# Designing a minibinder for a DUF3489 protein

The target is a DUF3489 domain-containing protein from Henriciella.

Target sequence: MIASVTRLKENPMAKVTKTQSKKKPFTKREQLIQLLGREKGVTVNEVSEALDWLPHTVRAALTRVRAGERKLEKLPPADGERCARYRLEKA

Starting binder sequence: SIEAAARAAARNPEAAKGLDWWSFKSYEEYLRFNRLAFQYALELLGSERRARRRLSRIIDYGDPDEAENLRRYFGL

Structure prediction before any mutation:
Amino acid sequence: MIASVTRLKENPMAKVTKTQSKKKPFTKREQLIQLLGREKGVTVNEVSEALDWLPHTVRAALTRVRAGERKLEKLPPADGERCARYRLEKA
Amino acid sequence: SIEAAARAAARNPEAAKGLDWWSFKSYEEYLRFNRLAFQYALELLGSERRARRRLSRIIDYGDPDEAENLRRYFGL
């Protein structure tokens, strides 16, 4: 009753088949742009947590966004906070 | 230049006011600014202890939001 061992040959169908939808999930870059669009902006730590990035990765990404066409502003910390916030100018 | 700014900050930490990491082309350039400021402060003061305290003040004037990270990075 046991020796059905023919299952081995079908498993190697190494195929990640989820991506052919016309709708794509937001990329990390797109998520970053959305976060930077918030009225109050975001801190490095908030981006780090939201995107699961190390803080230095966030800073590198902010530098690249700053080099782009939209102005990226550094805002003073909100009342009672210690960290600056970063916000994209409206498009 | 970064060298001139670092030399000025080494002489007077208030000269670093507003020179946060965002004022530099990259975070690496901001680290380089602070490293140079320490080196100039050490040359000026002749004491590692005093130069380290000077650098700590430079950091606080420049970018207080990064102060903990920079102190950890530089071993202050």

All structures and binding effects here are computed rather than measured, so they may be mistaken.

## Design 1: D65->M

Problem: The starting binder is the first baseline. What happens when D65->M replaces an acidic residue in one of its loops with flexible, nonpolar methionine?

Solution: Predicted affinity is lower. Neither version can be placed reliably on the target, so contacts cannot explain the loss.

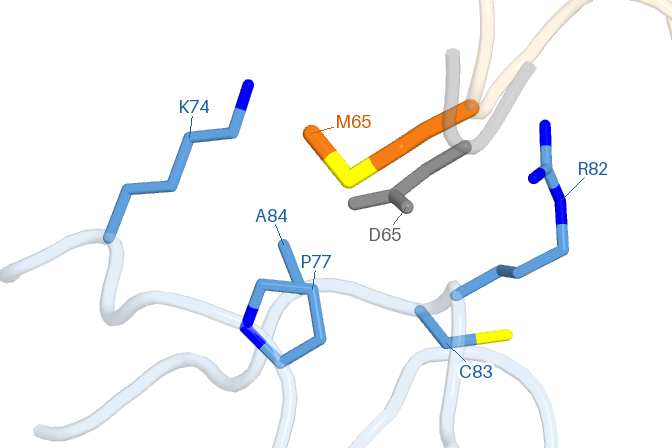
Binder change D65->M with target K74, P77, R82, C83 and A84; close-ups show the old side chain in gray, the new one in orange and target residues in blue. Each close-up shows one of several predicted models, with close polar atoms joined by dashes; the text counts only contacts that most of the models share.

## Design 2: D20->I and K25->V

Problem: D20->I and K25->V swap charged binder loop residues for branched hydrophobic ones. How does binding respond?

Solution: Computed binding goes down. The added nonpolar surface yields no well-defined complex, and the baseline stays as it is.

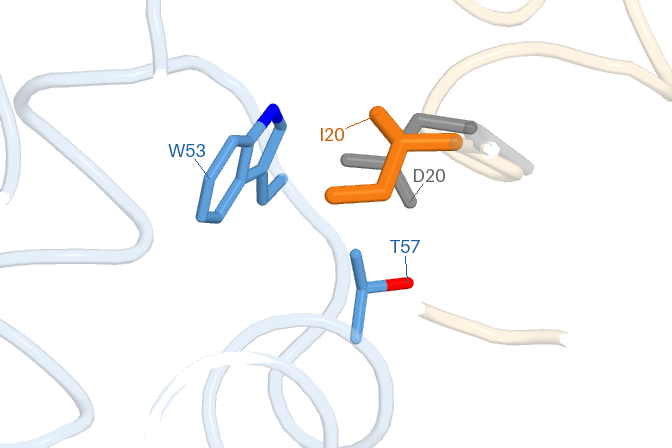
Binder change D20->I with target W53 and T57.

## Design 3: D20->L and F24->I

Problem: What if the binder loop trades an acid and an aromatic ring for aliphatic side chains, through D20->L and F24->I?

Solution: The modelled interaction gets weaker. The binder's placement remains uncertain, leaving no structural explanation. This design and the previous one both remove D20, but neither tests that alone.

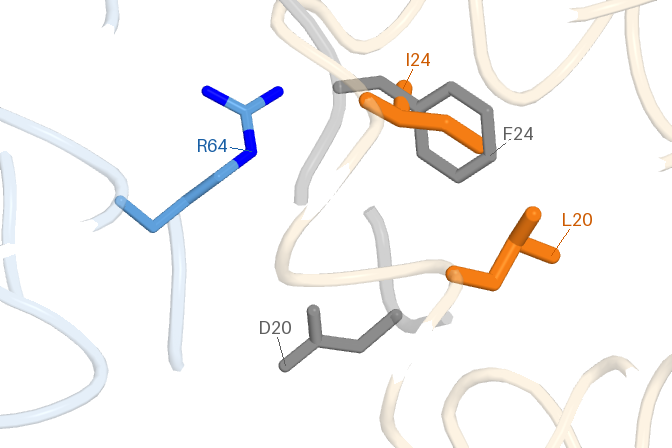
Binder changes D20->L and F24->I with target R64.

## Design 4: W21->D, K25->Q and S26->E

Problem: W21->D, K25->Q and S26->E remove a large ring and make the same loop more negative. Which way does the prediction move?

Solution: This is a predicted loss. The extra negative charge does not settle the binder on a site, and there are no dependable contacts to interpret.

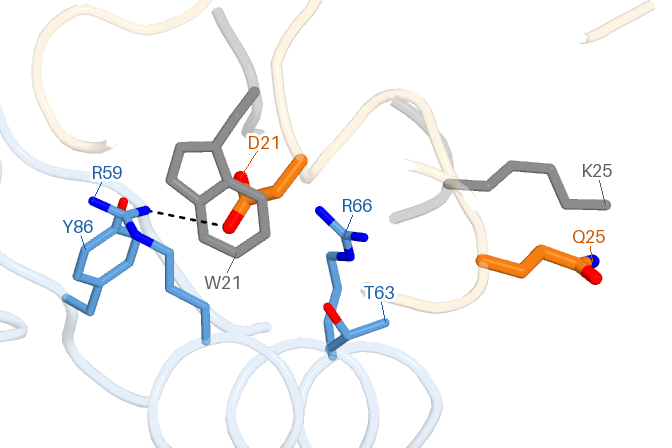
Binder changes W21->D and K25->Q with target R59, T63, R66 and Y86.

## Design 5: W22->Q, Y27->L and D65->V

Problem: What comes of combining W22->Q and D65->V in the binder's loops with Y27->L in its second helix?

Solution: Predicted affinity is lower. With the arrangement of the complex still unresolved, the cause is unclear. The starting binder remains the baseline.

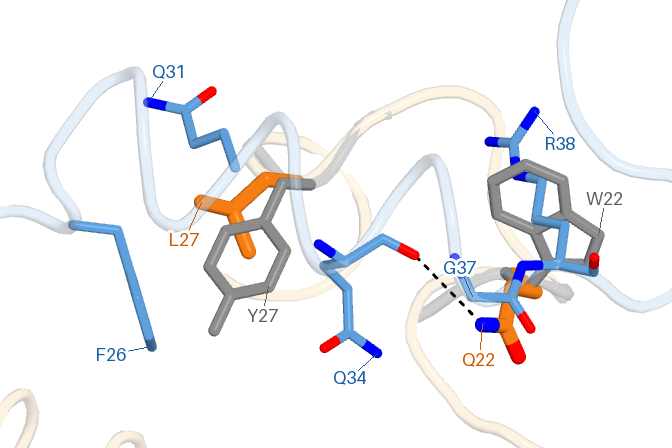
Binder changes W22->Q and Y27->L with target F26, Q31, Q34 and R38.

## Design 6: Y27->D and N69->E

Problem: Y27->D and N69->E put acidic side chains in the binder's second and fourth helices. What is their effect?

Solution: They bring a large predicted gain, and the binder now adopts a well-defined position. Its D27 rests against R59, in a target helix, and both D27 and E69 form salt bridges with that arginine. Meeting its positive charge from separate helices plausibly fixes the binder's orientation, though neither change can be credited alone. Both carry forward into the new baseline.

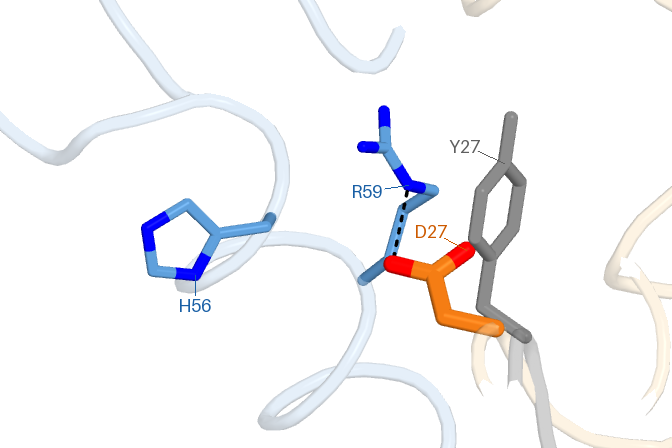
Binder change Y27->D with target H56 and R59.

## Design 7: K25->Y

Problem: How does the binder fare when K25->Y replaces a positive loop residue with a neutral aromatic one?

Solution: Computed binding goes down sharply. Binder K25 sits near target R66, also positive, so removing its charge might seem helpful. Yet with tyrosine the binder has no reliable placement. The contacts do not explain this, although the ring may fit the loop poorly. K25 stays.

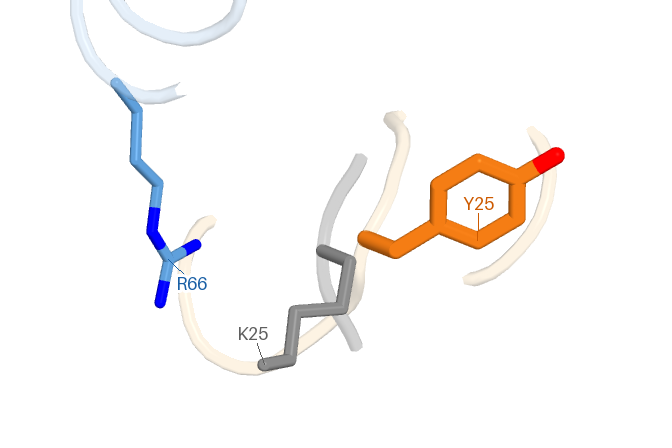
Binder change K25->Y with target R66.

## Design 8: D65->E

Problem: D65->E keeps a binder loop residue's charge and lengthens it by one carbon. Does that matter?

Solution: The modelled interaction gets stronger. Binder D65 lies against C83 in a target loop. E65 keeps that contact and adds a hydrogen bond to the backbone of target A84, probably because its carboxylate reaches farther. E65 joins the baseline.

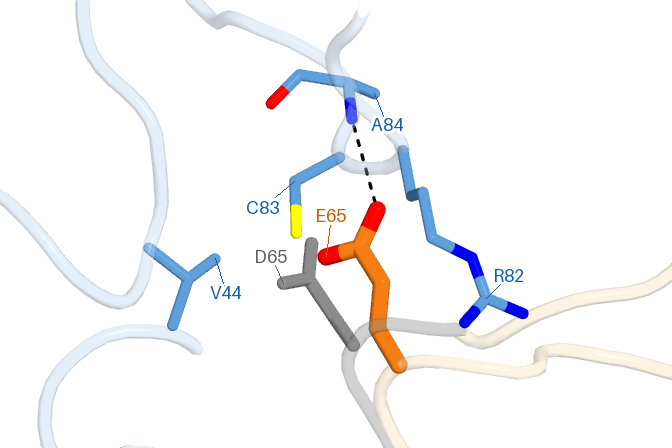
Binder change D65->E with target V44, R82, C83 and A84.

## Design 9: E14->G, W21->F and W22->E

Problem: What follows from making E14->G, W21->F and W22->E together in the binder's loops?

Solution: Predicted affinity is much lower. In the baseline, E14 makes no lasting target contact, but W21 nestles against target R59, L62 and Y86 and hydrogen-bonds to Y86. Binder W22 spreads across target R66, L72, E73, K74 and Y86, with a backbone hydrogen bond to R66.

After the changes, no clear binding position remains. Losing so much aromatic packing is a likely cause, though the individual effects cannot be separated. None is kept.

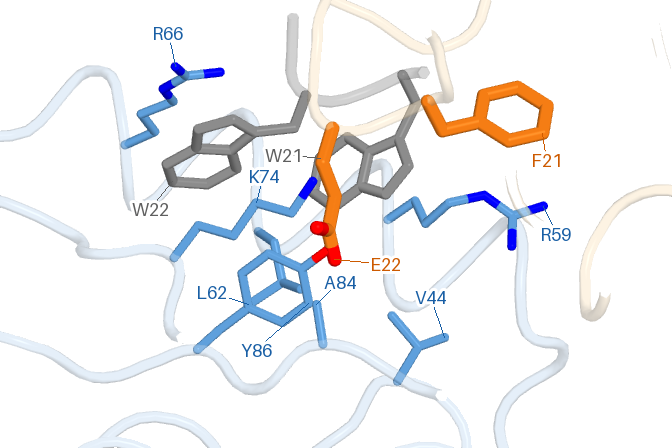
Binder changes W21->F and W22->E with target R59, L62, R66, K74 and Y86.

## Design 10: P64->I

Problem: P64->I exchanges a binder loop proline for isoleucine. What does this do?

Solution: The result is a large predicted loss. Binder P64 only grazes target R82, yet the isoleucine version cannot be positioned with confidence. Direct contact explains little here. Proline restricts the backbone, so it may hold the neighbouring binder residues E65 and E66 in place. The baseline keeps it.

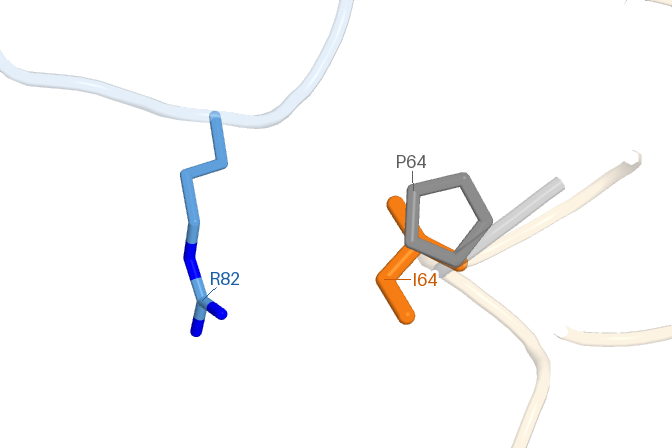
Binder change P64->I with target R82.

## Design 11: W21->F and E66->N

Problem: In the binder's loops, W21->F shrinks an aromatic side chain and E66->N turns an acid into a shorter, neutral amide. How does the pair perform?

Solution: The modelled interaction gets much weaker. Binder F21 still touches target R59 and Y86 and trades L62 for T63, but it cannot make tryptophan's hydrogen bond to Y86. Where binder E66 packs against target R59 and forms a salt bridge, N66 merely brushes target V44 and R59.

Elsewhere, binder W22 exchanges target E73 for L62, and binder F24 and K25 gain backbone hydrogen bonds to target R66. These additions apparently fail to offset the losses, and the baseline stands.

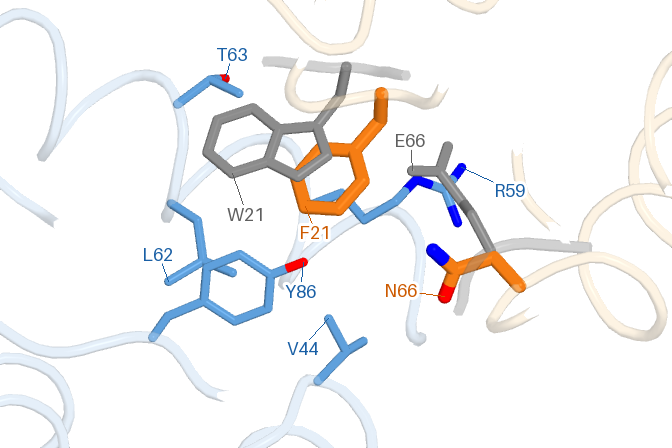
Binder changes W21->F and E66->N with target V44, R59, L62, T63 and Y86.

## Design 12: E66->Y and E69->M

Problem: What happens when E66->Y and E69->M put bulky, uncharged residues in the binder's loop and fourth helix?

Solution: Computed binding goes down steeply. Both baseline glutamates form salt bridges with target R59, and E66 also packs against it. Tyrosine and methionine cannot balance that charge, which may be why the complex loses its defined arrangement. The glutamates stay.

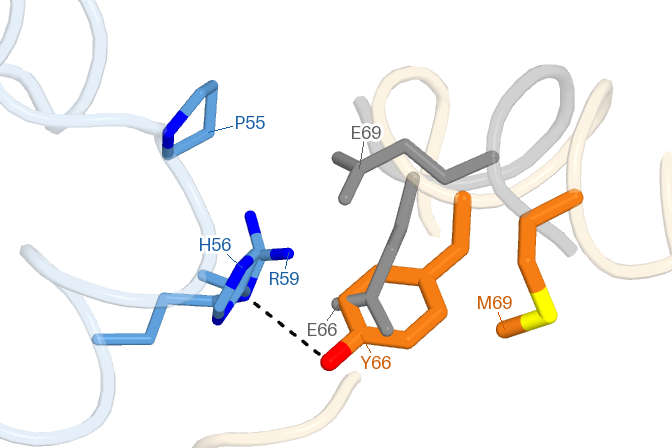
Binder changes E66->Y and E69->M with target P55, H56 and R59.

## Design 13: W22->T and E65->L

Problem: W22->T puts a small polar residue in one binder loop, and E65->L puts a hydrophobic one in another. Where does that leave binding?

Solution: Predicted affinity is far lower, and the binder's position becomes uncertain. Threonine is probably too small to cover the patch that W22 occupies around target R66, L72 and Y86. Leucine's side chain cannot reproduce the hydrogen bond from E65 to target A84. Either loss could matter, and both changes are dropped.

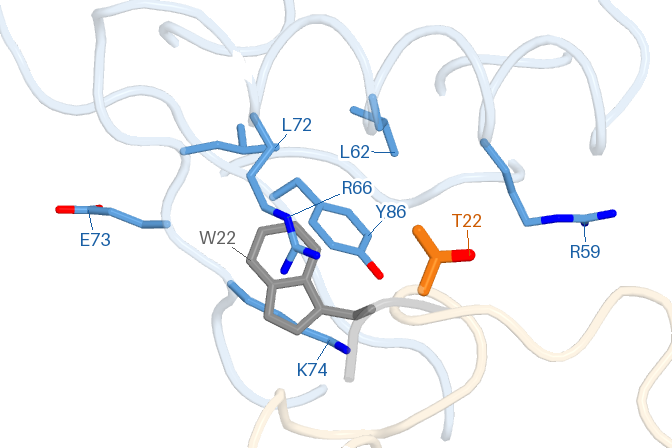
Binder change W22->T with target R66, L72, E73, K74 and Y86.

## Design 14: W22->M, K25->D and E69->L

Problem: How do the binder loop changes W22->M and K25->D work alongside E69->L in the fourth helix?

Solution: A large predicted loss follows, with no trustworthy placement. Binder D25 could in principle attract target R66, which K25 should repel. However, the design also gives up the broad ring of W22 and the salt bridge from E69 to target R59, which may outweigh any benefit. The baseline is unchanged.

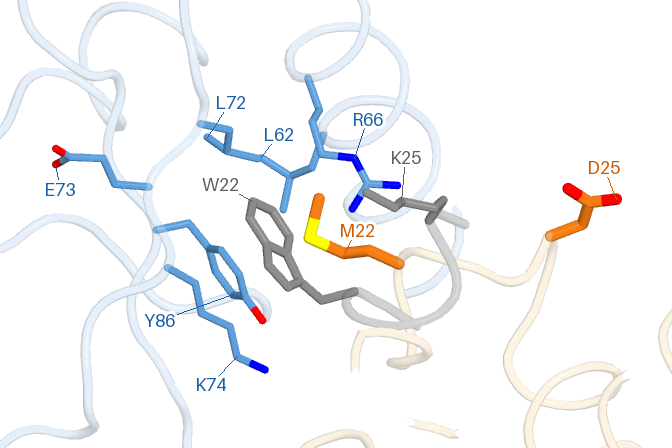
Binder changes W22->M and K25->D with target L62, R66, L72, K74 and Y86.

## Design 15: S26->P, D27->S and E66->L

Problem: What results from S26->P and E66->L in the binder's loops, together with D27->S in its second helix?

Solution: The modelled interaction gets far weaker. In the baseline, S26 only skims target T63, whereas D27 and E66 each press against target R59 and form a salt bridge with it. The altered binder finds no clear position. Removing those acids is a plausible cause, though proline could also distort the loop. Nothing carries forward.

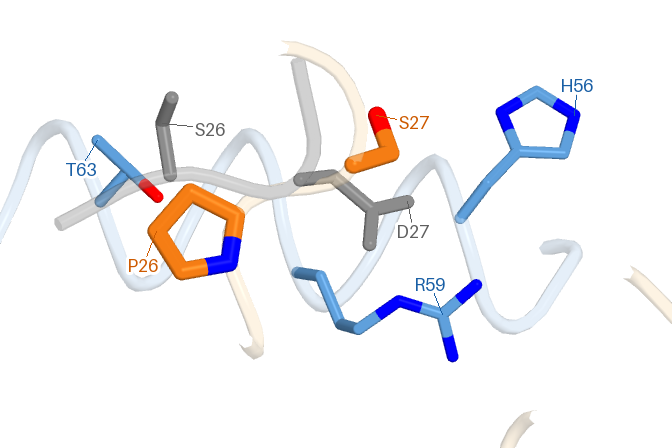
Binder changes S26->P and D27->S with target H56, R59 and T63.

## Design 16: W21->F, D27->E and E66->N

Problem: What if the binder loop changes W21->F and E66->N come with D27->E, a longer acid in the second helix?

Solution: Computed binding goes up greatly, and the binder shifts on the target. Its E27 keeps the packing and salt bridge that D27 makes with target R59, and adds contact with A60 and a backbone hydrogen bond to T63. Binder F21 loses the hydrogen bond to target Y86 but lies against R59, L62, T63 and Y86. Binder N66 gives up the salt bridge while staying packed against target R59.

As in design 11, binder W22 trades target E73 for L62, and binder F24 and K25 gain backbone hydrogen bonds to target R66. Only D27->E separates the two designs, so it accounts for the reversal in this background. The longer side chain may let the binder settle where F21 and N66 fit better. All three changes are kept.

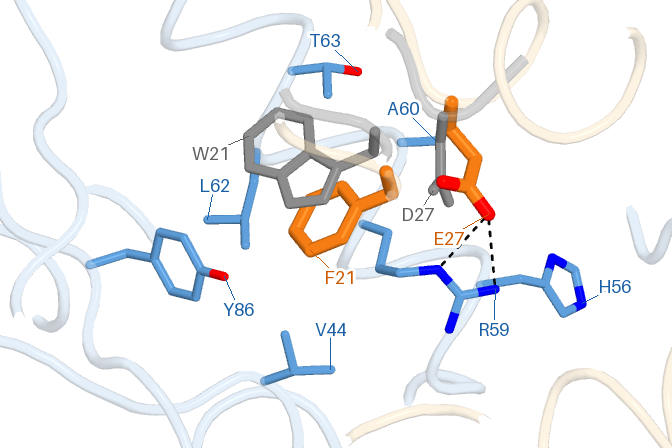
Binder changes W21->F and D27->E with target R59, A60, L62, T63 and Y86.

## The resulting binder

Design 16 is the best overall, with much higher predicted affinity than the start. It carries W21->F, Y27->E, D65->E, E66->N and N69->E, and its interface is modelled with confidence.

Final binder sequence: SIEAAARAAARNPEAAKGLDFWSFKSEEEYLRFNRLAFQYALELLGSERRARRRLSRIIDYGDPENAEELRRYFGL

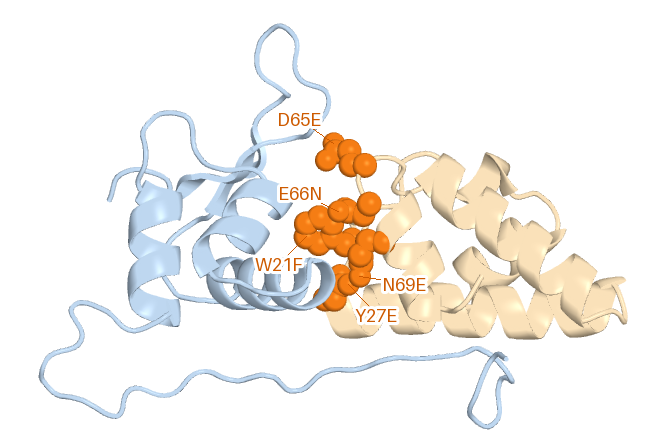
The whole final complex, with the target in pale blue, the binder in pale orange and side chains that differ from the start as orange spheres.

## What this target wants from a binder

The predictions favor acidic side chains around target R59, best supplied here by glutamates at binder positions 27 and 69. Neutral N66 is favored only in the design that also has E27. At binder position 65, they favor glutamate, which reaches the backbone of target A84.

They also favor aromatic residues at binder positions 21 and 22: phenylalanine at 21 when paired with E27, and tryptophan at 22 across target L62, R66, L72, K74 and Y86. This loop forms backbone hydrogen bonds to target R66, and its D20 makes a salt bridge with target K74.

Some untested positions complete the modelled interface. Binder R35, F38, L55 and F74 gather around target L8, with R35 also pairing with target E10. Binder Y73 rests on target E10, N11 and H56, and binder L70 on target R59.

The predictions argue against tyrosine at binder position 25 and isoleucine at 64, even though the original residues make little side-chain contact. They also disfavor replacing W22 or swapping the acids around target R59 for hydrophobic residues, although that evidence comes from combined changes.